# Designing a nanobody against a DUF493 family protein

The target is a DUF493 family protein from a Myxococcales bacterium, possibly a single domain of it. The site spans several strands, neighboring helices and loops, including a proline-rich stretch near the N-terminus.

Target sequence: MTSTPTPPHPRTAPSRDALLAVHDFPGEFIIKVFGPGPEQSDFNTRAAALAREVIRDEARITTRERVTPSGAKVCVTLEMHVLTVEEVEQVYARLYTLRDLLMIL

Starting nanobody, 118 residues: QVQLQESGGGLVQAGGSLRLSCAASGTIDNILLNGWYRQAPGKERELVAGITPQGFTFYADSVKSRFTISRDNAKNTVYLQMNSLKPEDTAVYYCAALDFDLLEGGYWGQGTQVTVSS

The predicted pose of the binder on its target:
Amino acid sequence: MTSTPTPPHPRTAPSRDALLAVHDFPGEFIIKVFGPGPEQSDFNTRAAALAREVIRDEARITTRERVTPSGAKVCVTLEMHVLTVEEVEQVYARLYTLRDLLMIL
Amino acid sequence: QVQLQESGGGLVQAGGSLRLSCAASGTIDNILLNGWYRQAPGKERELVAGITPQGFTFYADSVKSRFTISRDNAKNTVYLQMNSLKPEDTAVYYCAALDFDLLEGGYWGQGTQVTVSS
Repeated sequence: MTSTPTPPHPRTAPSRDALLAVHDFPGEFIIKVFGPGPEQSDFNTRAAALAREVIRDEARITTRERVTPSGAKVCVTLEMHVLTVEEVEQVYARLYTLRDLLMIL
Repeated sequence: QVQLQESGGGLVQAGGSLRLSCAASGTIDNILLNGWYRQAPGKERELVAGITPQGFTFYADSVKSRFTISRDNAKNTVYLQMNSLKPEDTAVYYCAALDFDLLEGGYWGQGTQVTVSS
């Protein structure tokens, strides 16, 4: 059997302990959010908006998009300067409300 | 192109330990995720463990606390430390890597057999 299973990905946000163990706060934090591509959905816009509800200072967040070659999926990259672990927790919590979310890395 | 080479499998008695390694080579700059899957005879391939570029780890419930995934970025190698092995851990273990261009698939190793005798 030479199947190509779904790649492994986290099912939930990292715990506070995990965040504190691998990141300093304040500091730079990057989240990659995957969903349906922009010709099929407004996922990209909704994902960016949810993050900007938490990181309201425009100077502290940049959003970038990359669409797969087929156009079927998009990766929204959230490059954030976060002040506290709570900001990251709140961003993850909002992102996991997306109904059409494929995965967050 | 990315190539994954697994090692460290073998036969071990229940309660024992093994450490699997997966060395990545080739064009690895865009790897989004590394992980391990396993497939036992007659079963579907299932997630075992994964590690994100930021270093966050996640595990299947069946292996949580017994298995530890780690990565050595200098060696481009991902490890799976398997402790307290049980006969139900017997499977072919596959290393996996995901990059952006292959989100609908990924890179897989050839697999390494782990057999846990009772």

All structures and outcomes here come from computed models and their interface scoring, not from measurement. Numbering runs sequentially along each chain, without an antibody scheme. Mutations always belong to the binder, and each design is built on and compared with the running best, initially the starting nanobody.

## The proline-rich loop and its neighbors

What do L32P, L33N and F58D do together?

Prediction: The design is far inferior by the score. Originally, binder L32 packs on target F34, while binder L33 and F58 cover target P8 and H9. No reliable pose emerges, so lost hydrophobic packing is only a plausible explanation.

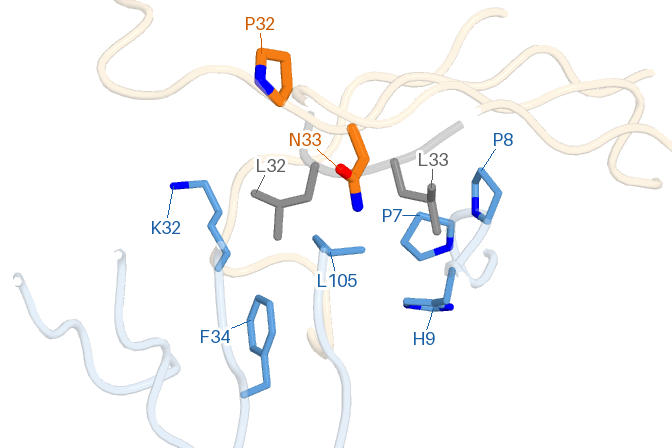
L32P and L33N near target P8, H9 and F34, with old side chains gray, new ones orange and target residues blue. Each close-up shows one of several predicted models, with close polar atoms joined by dashes; a bond that most other predictions lack is treated as absent in the text.

How does T52Y in CDR2 fare?

Prediction: By the score, it is inferior. Tyrosine packs on target P10 and L105, which threonine only grazes, but contacts with target P5 and P8 are lost as others form with T6 and P7. The ring may displace its neighbors.

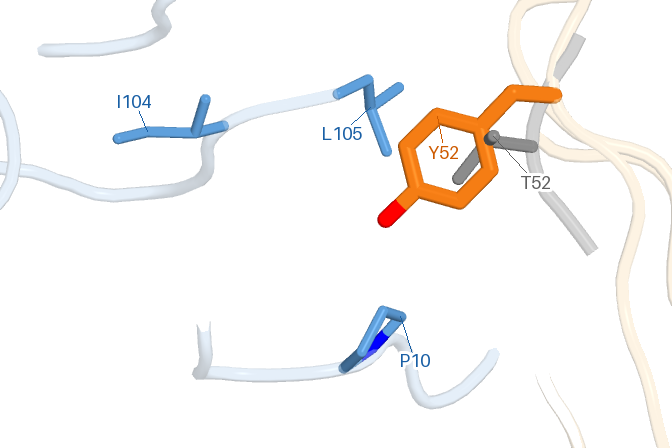
T52Y beside target P10, I104 and L105.

What follows from L33M, E104T and G106L?

Prediction: The score is essentially unchanged, and none is kept. Methionine adds target P10 to leucine's contacts, and the new L106 reaches target P7 and P8, while threonine loses most of glutamate's packing on target K73. Gains and losses may cancel.

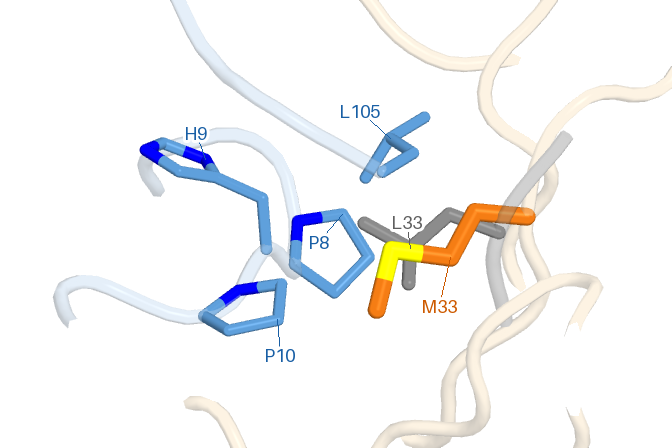
L33M with target P8, H9, P10 and L105.

How do L32T, F56Y and D101N compare?

Prediction: This design scores as inferior. Beforehand, binder L32 meets target F34, binder F56 nestles among target P14, A18, L19, V22, H23 and F29, and binder D101 pairs with target R66. The new pose is too uncertain to show which change matters.

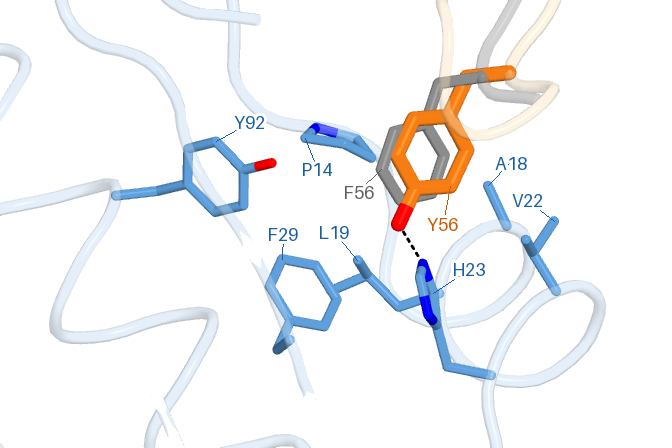
F56Y amid target L19, V22, H23 and F29.

## Around target I30 and P8

What happens with P53F in CDR2?

Prediction: It is superior by the score and becomes the running best. Proline makes no lasting contact, whereas phenylalanine lies against target I30, K32 and L105. The ring probably covers nonpolar surface there, including lysine's hydrocarbon stem.

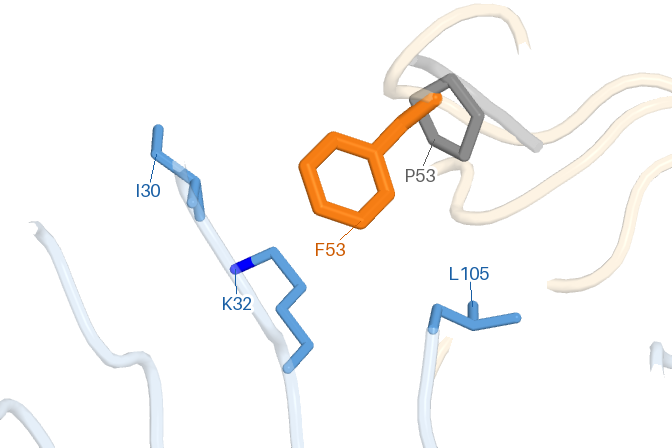
P53F next to target I30, K32 and L105.

What does F58Y do to the score?

Prediction: The two designs are about level, so phenylalanine stays. Tyrosine retains packing on target P8 and P10, adds H9, and hydrogen-bonds to the P8 backbone. That bond may only repay the cost of taking the hydroxyl out of water.

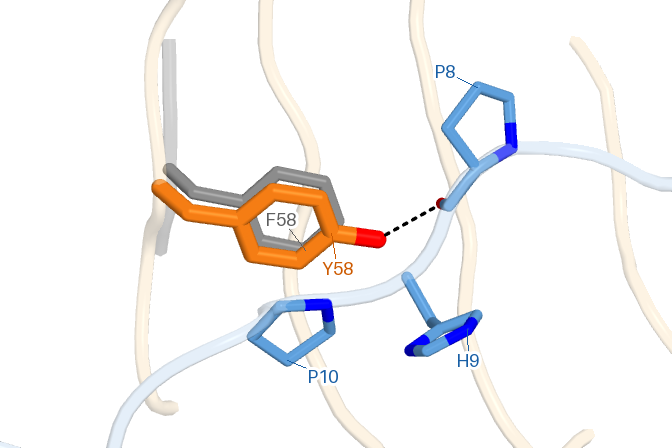
F58Y alongside target P8, H9 and P10.

Where does G105F in CDR3 rank?

Prediction: The score places it as superior, and it is carried forward. Glycine only brushes target P5, T6 and P7, while phenylalanine packs on P8, a natural partner for an aromatic ring. Binder D101 also gains contacts with target T68 and K73, and binder L103 with target L102, so the benefit may partly reflect a resettled loop.

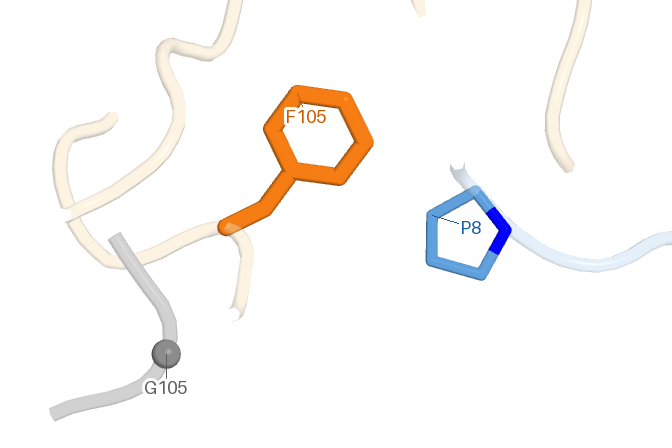
G105F near target P8, with the old binder laid onto the new pose.

## CDR contacts across the strands and loops

What is the effect of D29S in CDR1?

Prediction: The result is inferior by the score. Neither residue holds a steady target contact, so any effect seems indirect: binder D101 gives up target T68 and K73 and returns to a salt bridge with target R66.

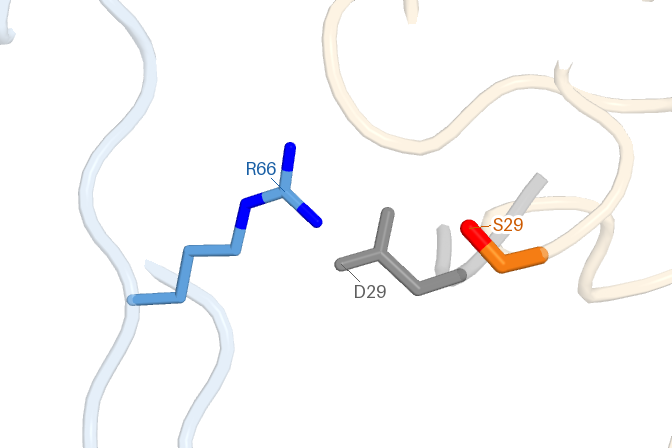
D29S with target R66.

What about F53Y, L103F and F105I together?

Prediction: They are far inferior by the score. Binder Y53 adds backbone hydrogen bonds to target I30 and L105, binder F103 keeps leucine's partners (target F34, K73, L102 and M103), and binder I105 touches target P7 as well as P8. However, binder Q54 loses its bond to target L105, and binder D101 again leaves target T68 and K73. No single mutation can be blamed.

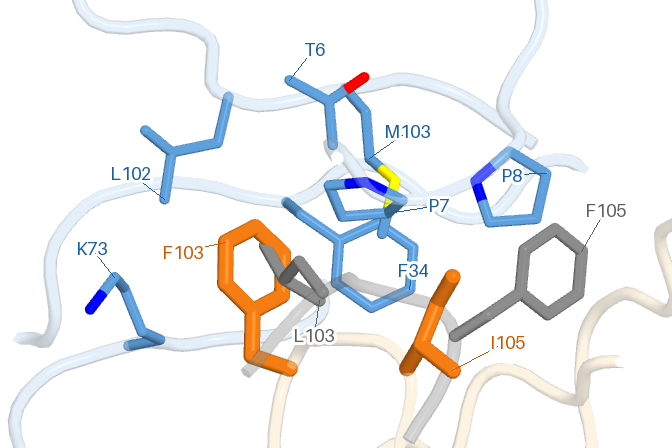
L103F and F105I with target P7, P8, F34, K73, L102 and M103.

How does L33I in CDR1 perform?

Prediction: It ranks as inferior by the score. Leucine now merely skims target P8 and H9, while isoleucine packs on target L105. Binder F105 loses target P8 and binder D101 loses target T68, suggesting that branching near the backbone shifts the fit.

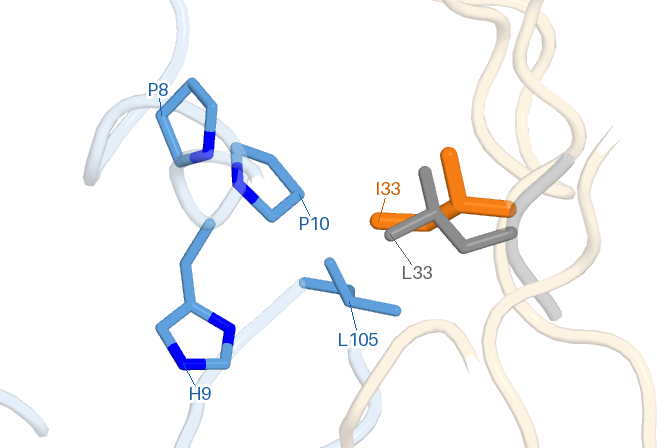
L33I near target P8, H9, P10 and L105.

What results from F53H?

Prediction: By the score, it is far inferior. Histidine retains none of phenylalanine's steady packing on target I30, K32 and L105. A smaller, more polar ring seems poorly suited to this patch.

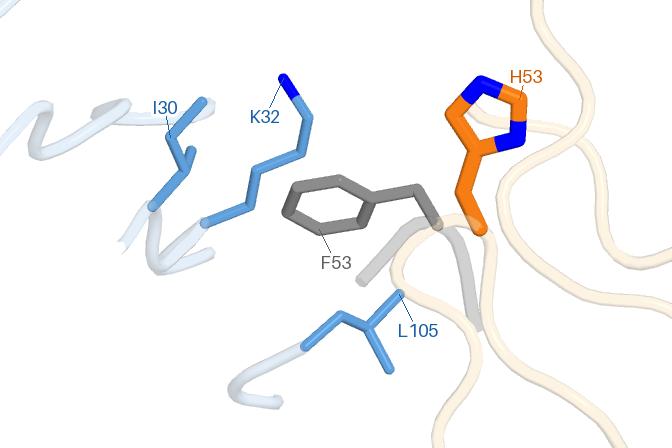
F53H with target I30, K32 and L105.

How do I28T, D101E and F105Y fare?

Prediction: The combination scores as far inferior. Binder position 28 makes no steady contact either way. Binder E101 pairs with target R66 and still touches P69, but lacks aspartate's hydrogen bonds to target T68, S70 and K73. Binder Y105 loses target P8. Either loss could contribute.

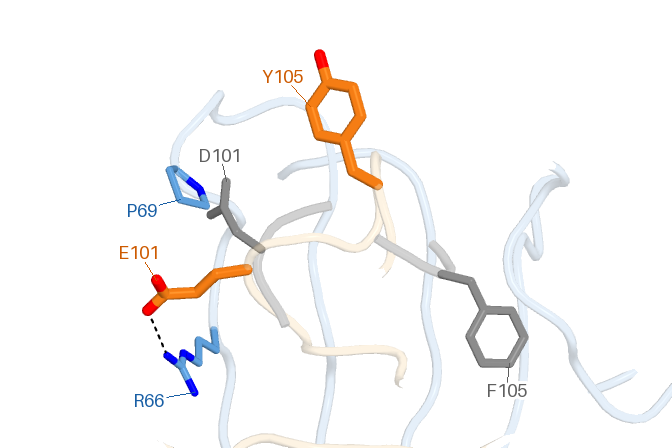
D101E and F105Y with target R66 and P69, the old binder laid onto the new pose.

What comes of N30D, F58Y and D101E?

Prediction: This design is superior by the score, and all three mutations enter the running best. Binder D30 turns asparagine's hydrogen bond with target R66 into a salt bridge, and binder Y58 again bonds to the target P8 backbone. Here binder E101 keeps target P69, S70 and K73, though not T68. Perhaps D30 satisfies the arginine and leaves E101 on the loop, but neither mutation is tested alone.

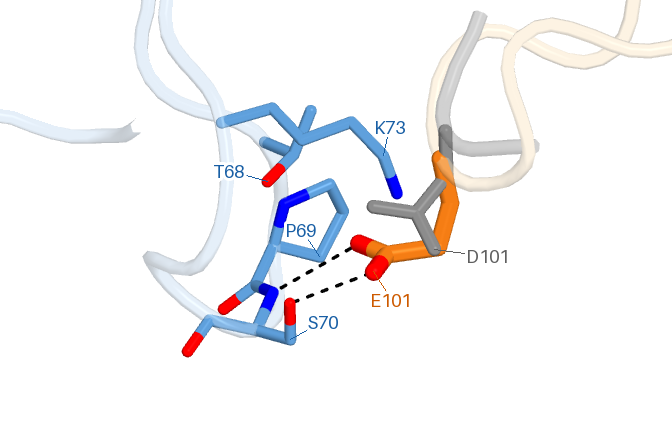
D101E beside target T68, P69, S70 and K73.

## Around target K32 and L105

What does L32F in CDR1 change?

Prediction: The score is practically even, and leucine stays. Both side chains pack on target K32 and F34, so the ring finds no new partner, while contacts elsewhere with target L105 and P69 slip away.

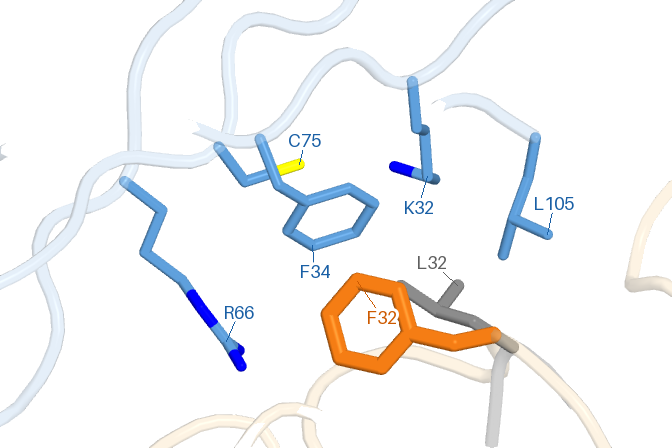
L32F with target K32, F34 and L105.

How does F53I compare?

Prediction: The score marks it as far inferior. Isoleucine keeps target K32 but misses I30 and L105. Hydrophobicity alone appears insufficient without the reach of a broad ring.

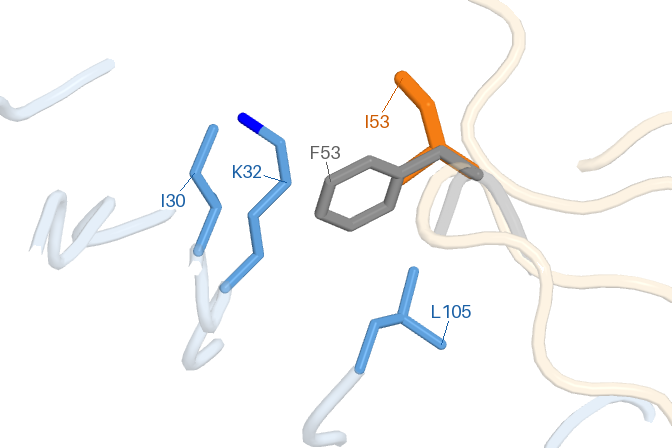
F53I with target I30, K32 and L105.

What is the outcome of Q54H in CDR2?

Prediction: It is inferior by the score. Glutamine hydrogen-bonds to the backbones of target I30 and L105. Histidine keeps only the I30 bond, though it packs on target F29 and L105. The flexible amide probably bridges the two backbone sites more readily.

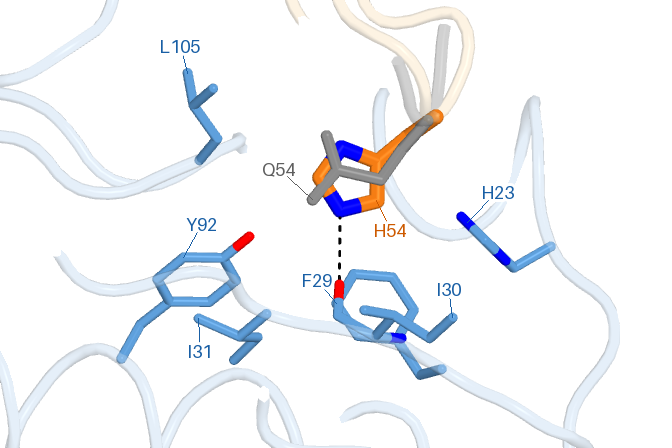
Q54H near target F29, I30 and L105.

What do T52S, F53Y and F56Y yield?

Prediction: The design is far inferior by the score. Binder S52 loses threonine's light touch on target P10 and L105. Binder Y53 again bonds to the backbones of target I30 and L105 while binder Q54 loses its L105 bond, hinting at competition. Binder Y56 hydrogen-bonds to target H23 but abandons P14, A18, L19 and F29, perhaps because its hydroxyl fits that nonpolar pocket poorly.

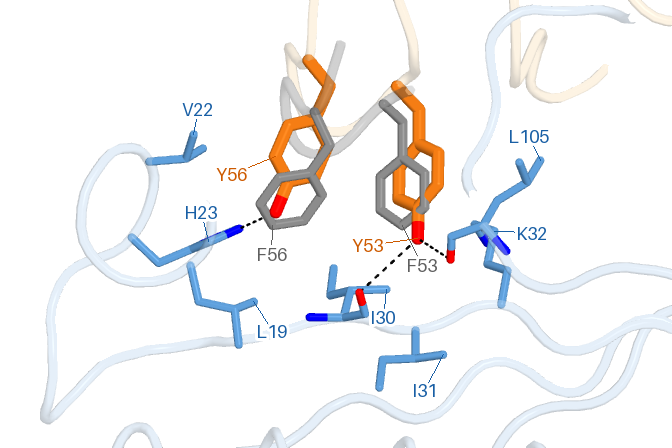
F53Y and F56Y with target L19, V22, H23, I30, K32 and L105.

## The whole interface

The best design carries N30D, P53F, F58Y, D101E and G105F. It is far superior to the start by the score, and its interface is confidently modelled, though real binding remains unknown.

Final sequence: QVQLQESGGGLVQAGGSLRLSCAASGTIDDILLNGWYRQAPGKERELVAGITFQGFTYYADSVKSRFTISRDNAKNTVYLQMNSLKPEDTAVYYCAALDFELLEFGYWGQGTQVTVSS

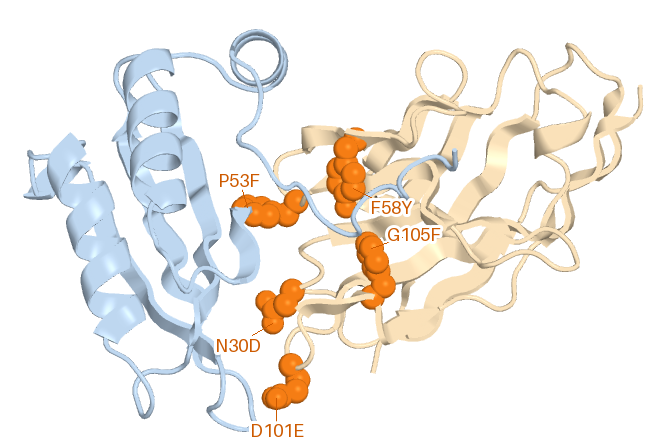
The final complex, with the target pale blue, the binder pale orange and side chains that differ from the start as orange spheres.

The predictions favor phenylalanine at binder position 53, covering target I30, K32 and L105, and at 105, against target P8. Other nonpolar contacts come from binder F56 by the target's helix, binder F100 and L103 around target F34, and binder L33 on target H9 and L105. Binder position 32 accepts leucine or phenylalanine, and 58 either phenylalanine or tyrosine.

Among polar contacts, the models favor binder Q54 bridging two target backbone sites and, as a combination, binder D30 facing target R66 with binder E101 on the loop around target S70.

They disfavor histidine or isoleucine at binder position 53, tyrosine at 52, histidine at 54, isoleucine at 33 and serine at 29. Tyrosine at 53, 56 or 105 is suspect too, although it appears only alongside other mutations.